A nanobody against a Morganellaceae single-stranded DNA-binding protein

The target is single-stranded DNA-binding protein from Morganellaceae, possibly one domain of it.

Target sequence: MNKLEMRKAKSIRITTSGTVIKAPERVKTATGKVMATMTIQAESDKRSPYPLKMVAFDINALELMTCQKGNKVTATGRYEWFNGYQLTGAQIVAG

Starting nanobody, numbered sequentially along the chain: QVQLVETGGGLVQAGGSLRLSCAASGNLSRFKVAGWYRQAPGKQRELVAAINSLGNTAYADSVQGRFTISRDNAKNAVYLQMNSLTPEDTAVYFCNARERRTSVSRPREDYWGQGTQVTVSS

The predicted pose of the binder on its target:
Amino acid sequence: MNKLEMRKAKSIRITTSGTVIKAPERVKTATGKVMATMTIQAESDKRSPYPLKMVAFDINALELMTCQKGNKVTATGRYEWFNGYQLTGAQIVAG
Amino acid sequence: QVQLVETGGGLVQAGGSLRLSCAASGNLSRFKVAGWYRQAPGKQRELVAAINSLGNTAYADSVQGRFTISRDNAKNAVYLQMNSLTPEDTAVYFCNARERRTSVSRPREDYWGQGTQVTVSS
């Protein structure tokens, strides 16, 4: 993957595949909204695989929570910098 | 191979309650997430409530505290208890289930029921 496809100061949506290297965790939010995070080793055509944190909400968070370390997934989301690159608003497409 | 059938819709006065049921012809354990969506005339379908295979739940802000989703694995069913209904809850309610998609052969679409009408009169 061109990890940034079209890098800008604001978010860019990408689709990437990878293997779960850090299991999903539910994250407490101030509003009580259901949120979960997970980290994959994201595959790329242009560089070595790299850690990519995924952040998902509501139904997508519920789906994320069913993943396990070692699962291979394909996901979409907004590629953003937040003390590291992460995929926000993440949705699992396959896996 | 899986069919979802909603029941329990109808006409109810504001402040009333209804319980929707979604019966699956297949084994619900195959699904990562099941839930309820609703669509009012002229509006987009929106998520109401969802529950995953681990029992975690999520609710739309507009129904939080009034609606409760649950699942019964023995009866292969998902339920939506709707309390303190208002006319804004009027919509067709659809059951949905997201299959565990294997990465290998075919992407599977979510399964949808045919919908059940809920009408809340003032």

The structures and binding outcomes here are computed predictions, with no measurements behind them.

The first trial makes Ile51Leu and Leu54Phe in the binder's CDR2, where the original residues only graze target Leu62 and Met65, respectively. The pair is predicted to leave the binder holding the target less tightly. Leu51 remains marginal and Phe54 rests against target Thr66, so the contacts do not explain the decline.

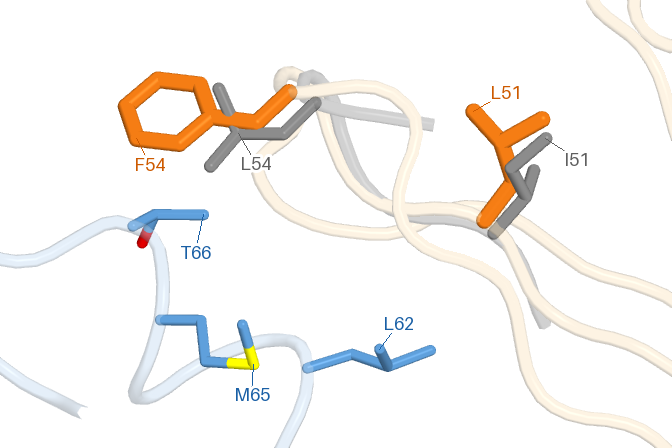
Ile51Leu and Leu54Phe near target Leu62, Met65 and Thr66, with old side chains gray, new ones orange and target residues blue. Each close-up shows one of several predicted models, with close polar atoms joined by dashes; some don't hold up in repeat predictions, and the text doesn't count them.

The next mutation is Asn52Arg, also in CDR2. The asparagine hydrogen-bonds to the backbone of target Leu62 and lies against Leu62 and Thr66 on the target's helix. The predicted outcome is a large decline in binding. No reliable pose emerges, perhaps because a long, charged side chain cannot reproduce that close-range bond.

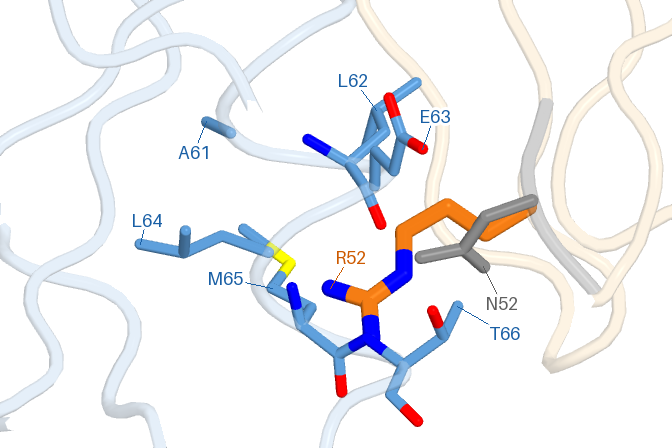
Asn52Arg overlaid on the earlier pose, beside target Leu62, Glu63, Met65 and Thr66.

Val33Pro and Arg101Gln come together. In CDR1, Val33 sits against target Ile59, Leu62 and Glu63, while in CDR3, Arg101 bonds to the backbone of target Val93 and Gly95. In the prediction, this variant falls far short of the working design. It cannot be placed with confidence. Proline may distort a central loop, but the two effects cannot be separated.

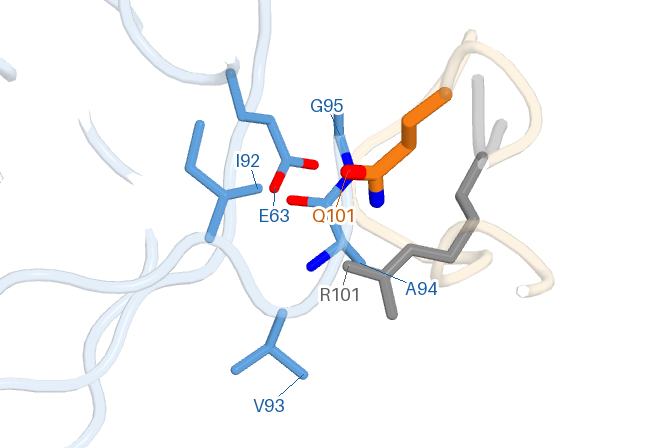
Arg101Gln overlaid on the earlier pose, with target Glu63, Val93, Ala94 and Gly95.

Ile51Arg and Leu54Glu put charges at the two binder positions that skim target Leu62 and Met65. With these mutations, the complex is expected to be less stable. Arg51 hardly reaches Leu62, and Glu54 meets target Thr66. Both hydrophobic and charged pairs have now fared worse, hinting that one or both original residues help shape CDR2.

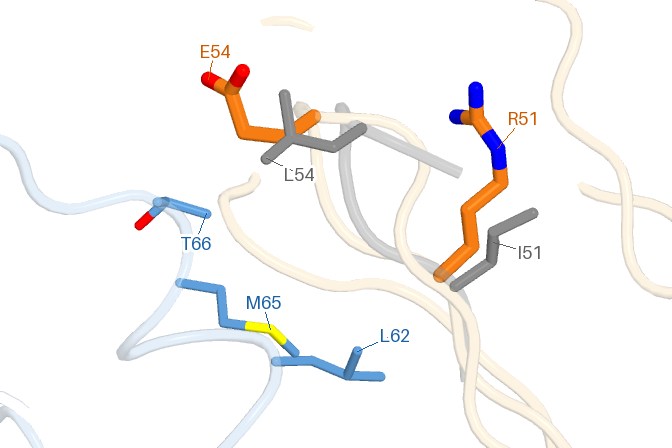
Ile51Arg and Leu54Glu near target Leu62, Met65 and Thr66.

Lys32His is paired with Asn52Leu. The CDR1 lysine lies along target Glu63 and Thr66 and bonds to the backbone of Gly95, while Asn52 supplies the bond to target Leu62. Predicted binding drops sharply. The model finds no dependable pose. Leucine has no side-chain hydrogen-bond donor and histidine is shorter than lysine, so both links may be compromised.

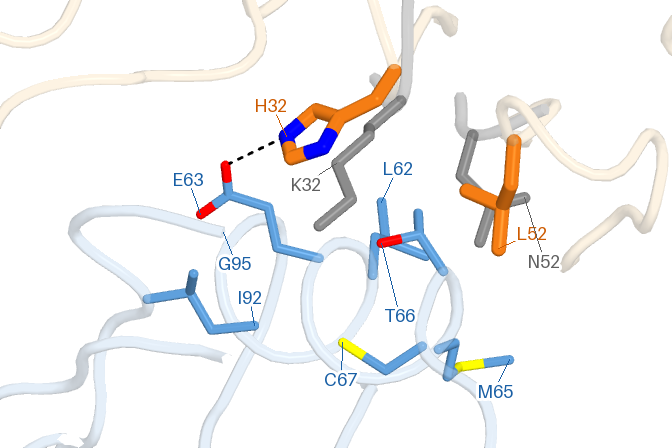
Lys32His and Asn52Leu with target Leu62, Glu63, Thr66 and Gly95.

Ala50Met and Asn52Tyr enlarge two CDR2 residues, the alanine touching target Ile59 and the asparagine bonded to target Leu62. These mutations probably leave the binder binding far less tightly. The pose is again uncertain. Crowding against the helix and loss of the asparagine's bond are both plausible causes.

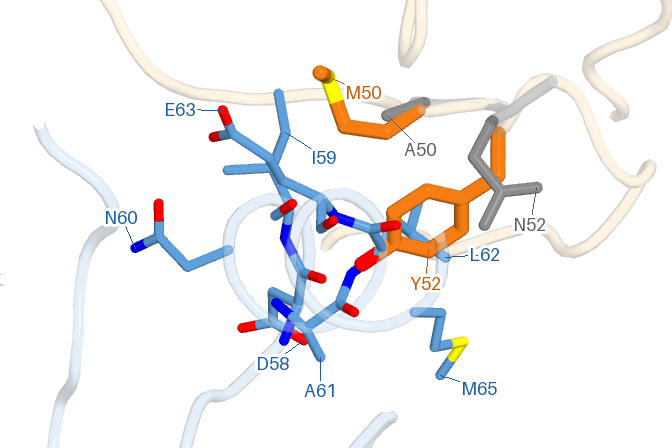
Ala50Met and Asn52Tyr overlaid on the earlier pose, near target Ile59, Leu62 and Met65.

Asn52Ser puts a smaller polar residue between the binder's CDR2 and target Leu62 and Thr66. The computed result is a decline in binding. Ser52 keeps only the Thr66 contact and seems too short to bond to Leu62. Binder Leu47 and Ala50 gain some packing, but Asn56 loses target Met65 and Arg101 loses its bond to target Gly95.

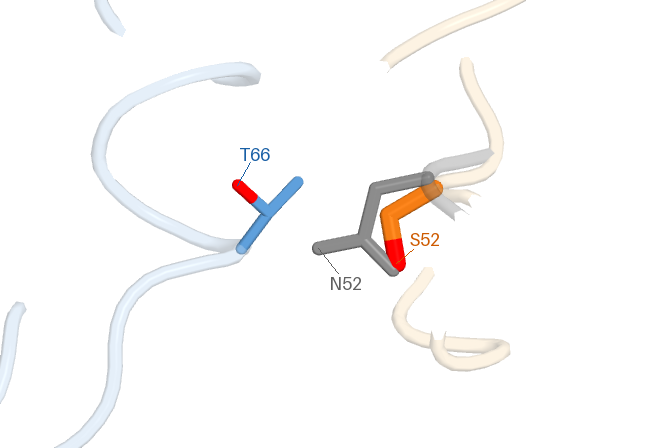
Asn52Ser beside target Thr66, with the old binder overlaid on the new pose.

Asn52Leu now appears alone, replacing the amide bonded to target Leu62 with a hydrocarbon of similar size. It is predicted to underperform the working design by a wide margin. Leu52 still touches target Leu62, but the bond is gone and the pose shifts, breaking the link from binder Lys32 to target Gly95. Size alone appears insufficient here. This mutation could also account for the earlier result with Lys32His, leaving histidine's effect unknown.

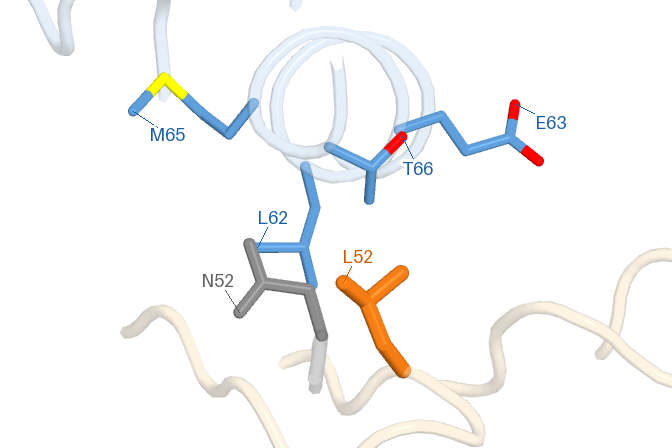
Asn52Leu with target Leu62, Glu63, Met65 and Thr66.

Asn56Met changes a CDR2 residue that rests on target Met65. With methionine here, the modelled complex is more stable. Met56 keeps that contact and also reaches target Arg26. A flexible, nonpolar side chain likely suits both the neighbouring methionine and the hydrocarbon stem of the arginine. Asn56Met enters the working design.

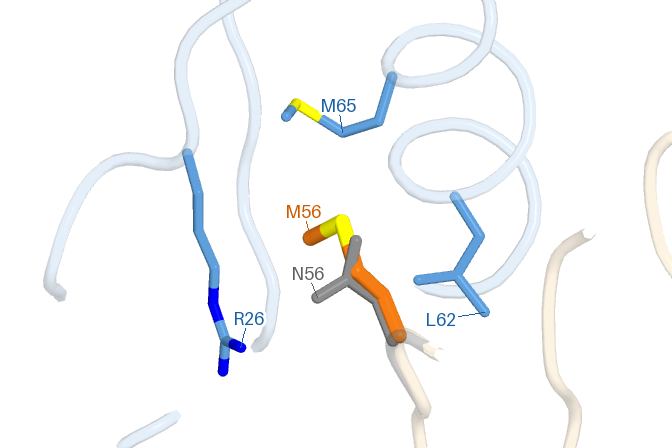
Asn56Met with target Arg26, Leu62 and Met65.

The next trial combines Lys32Arg and Ala58Val. Binder Lys32 contacts target Glu63 and bonds to Gly95, and binder Ala58, in CDR2, touches target Val34, Asp58 and Leu62. Predicted binding rises. Arg32 retains the lysine's contacts and adds a hydrogen bond to target Thr66, while Val58 meets the same partners as alanine, though Met56 slips off target Arg26. Arginine's extra donors or valine's fuller packing could be responsible. Both mutations are carried forward.

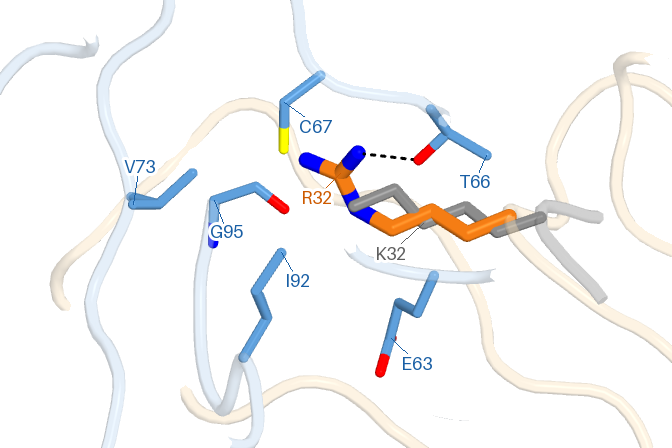
Lys32Arg with target Glu63, Thr66 and Gly95.

Asn52Ile and Val58Leu alter the binder residue bonded to target Leu62 and the one facing target Val34, Asp58 and Leu62. Together they probably loosen binding. Ile52 adds contact with target Met65 and Leu58 with target Ile59, but the Leu62 bond disappears. Binder Leu47 and Ala50 also lose target Ile59, and Arg98 loses its bond to target Asn60. The new contacts apparently do not repay these losses.

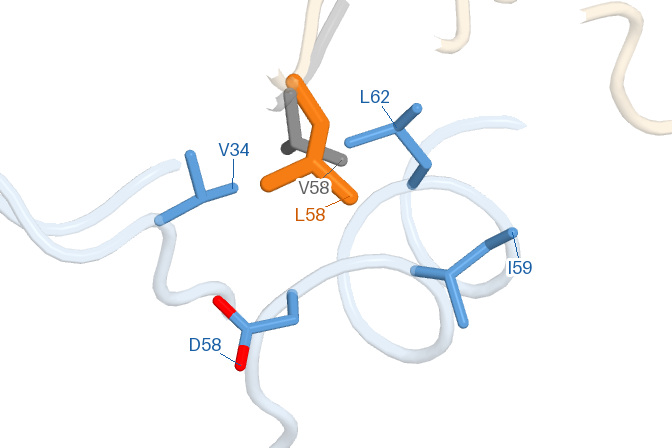
Val58Leu with target Val34, Asp58, Ile59 and Leu62.

Arg101Thr and Asp110Glu both fall in CDR3. Arg101 pairs backbone to backbone with target Gly95, and Asp110 has no lasting target contact. The predicted outcome is an improvement. Thr101 keeps the pairing and adds a side-chain bond to the Gly95 backbone, while Glu110 stays off the target. A shorter residue at 101 may fit better, though an indirect effect of Glu110 is possible. Both join the working design.

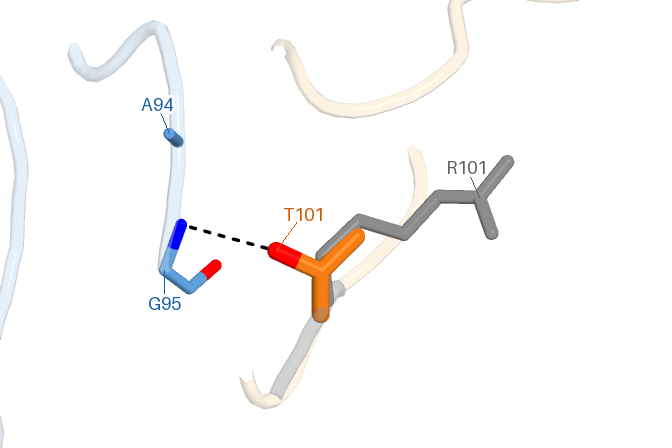
Arg101Thr beside target Ala94 and Gly95.

Arg100Lys changes a CDR3 residue that just brushes target Thr66 and Gly95. By prediction, it roughly matches the working design. Lys100 only grazes Gly95, consistent with a peripheral site that accepts either positive side chain. The mutation is not kept.

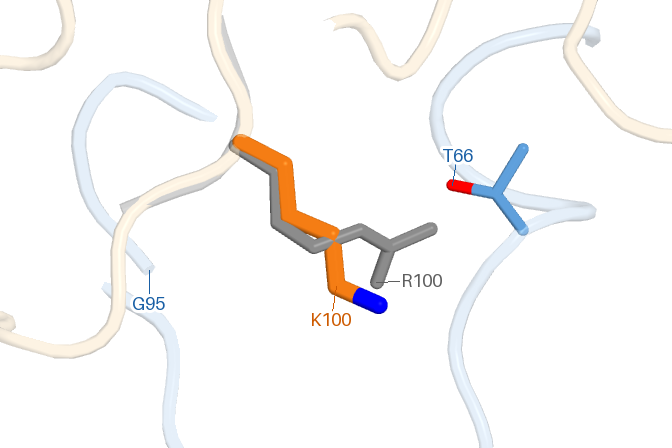
Arg100Lys near target Thr66 and Gly95.

Asn52Lys is tried with Arg108Lys. Asn52 holds the bond to target Leu62. Arg108, in CDR3, forms a salt bridge with target Glu63, bonds to the backbone of Ile92 and Val93, and lies against Val93 and Ala94. The resulting complex is expected to be much less stable. Lys52 bonds to target Thr66 instead of Leu62, Lys108 keeps only the Ile92 bond, and the pose moves, costing binder Arg32 its bonds to Thr66 and Gly95. Lysine probably cannot match arginine's several simultaneous interactions, but the change at 52 could alone explain the fall.

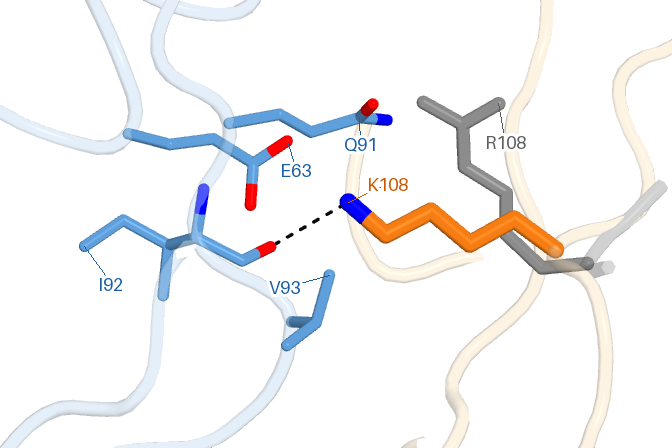
Arg108Lys with target Glu63, Ile92 and Val93, the old binder overlaid on the new pose.

Ser53Leu and Ser103Asp replace a CDR2 serine at the fringe of target Thr66 and a CDR3 serine whose backbone pairs with target Gly95. Predicted binding stays about level. Leu53 remains peripheral and Asp103 gives up the pairing, while binder Val104 gains contact with target Ala94, which may compensate. Neither mutation is retained.

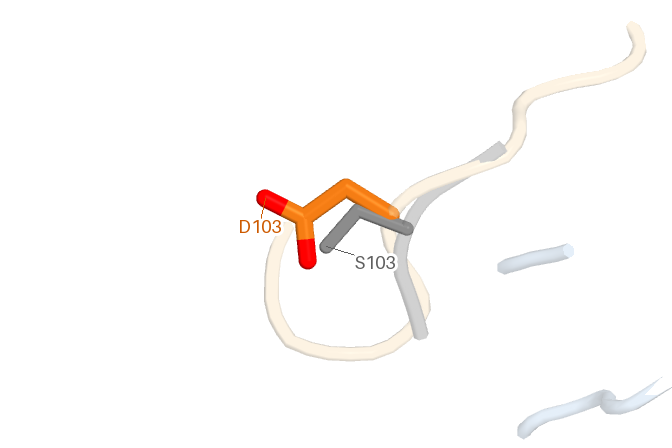
Ser103Asp, with no target residue close enough to be drawn.

Val58Ser and Thr101Val change the binder's contact with target Val34, Asp58 and Leu62 and its hydrogen-bonded contact with target Gly95. The binder probably holds about as tightly as before. Ser58 keeps the same partners, and Val101 preserves the backbone pairing while trading the hydroxyl bond for packing. Binder Val104 gains target Ala94 but loses its bond to Thr74. Position 58 seems tolerant of small residues, and the working design is unchanged.

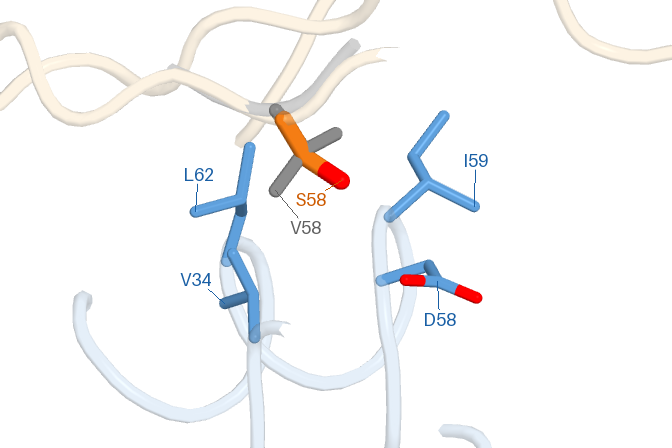
Val58Ser with target Val34, Asp58, Ile59 and Leu62.

Arg100Lys and Thr101Val combine changes at the arginine skimming target Thr66 and Gly95 and the threonine bonded to Gly95. The computed outcome is essentially no change. Lys100 stays marginal, Val101 keeps the backbone pairing, and binder Val104 makes the same exchange as before. Threonine's hydroxyl therefore looks dispensable and is a doubtful explanation for the earlier gain. Neither mutation is adopted.

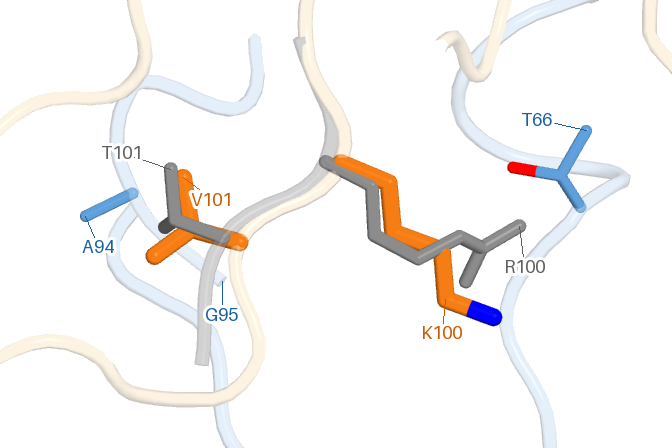
Arg100Lys and Thr101Val near target Thr66, Ala94 and Gly95.

The best design overall carries Lys32Arg, Asn56Met, Ala58Val, Arg101Thr and Asp110Glu. It is predicted to bind far better than the starting nanobody, with a confidently modelled interface.

Final sequence: QVQLVETGGGLVQAGGSLRLSCAASGNLSRFRVAGWYRQAPGKQRELVAAINSLGMTVYADSVQGRFTISRDNAKNAVYLQMNSLTPEDTAVYFCNARERTTSVSRPREEYWGQGTQVTVSS

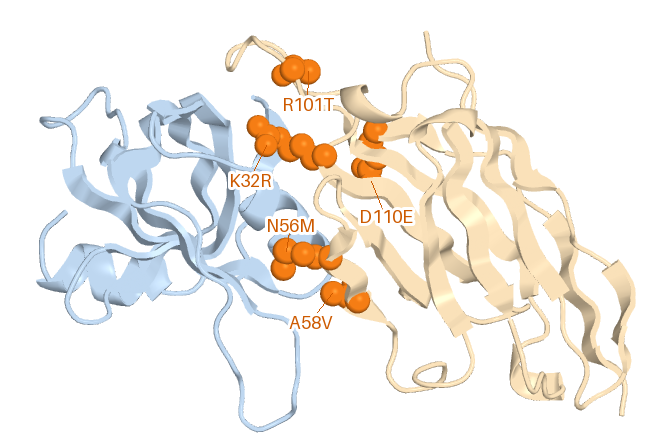
The whole final complex, with the target pale blue, the binder pale orange and side chains that differ from the start as orange spheres.

On this target, the predictions favor a binder that covers the helical stretch from Ile59 to Thr66 and hydrogen-bonds to the backbone from Ile92 to Gly95. Binder Val33, Tyr37, Leu47 and Ala50 provide a largely nonpolar seat for target Ile59, and Arg98 and Arg108 pair with target Glu63, although none of these is tested alone. The clearest preference is for asparagine at binder position 52, bonded to the backbone of target Leu62. Every variant replacing it fares worse.

Around that core, the predictions favor methionine at binder position 56 against target Met65, arginine at 32 bridging target Thr66 and Gly95, a small residue such as valine or serine at 58, and threonine or valine at 101 with its backbone paired to Gly95. Only the methionine's benefit is isolated. Binder positions 53, 100 and 103 tolerate the changes tried, without predicted gain. Replacing Asn52 is the main thing to avoid, while proline at 33, methionine at 50, lysine at 108 and changes at 51 and 54 warrant caution on the weaker evidence of paired mutations.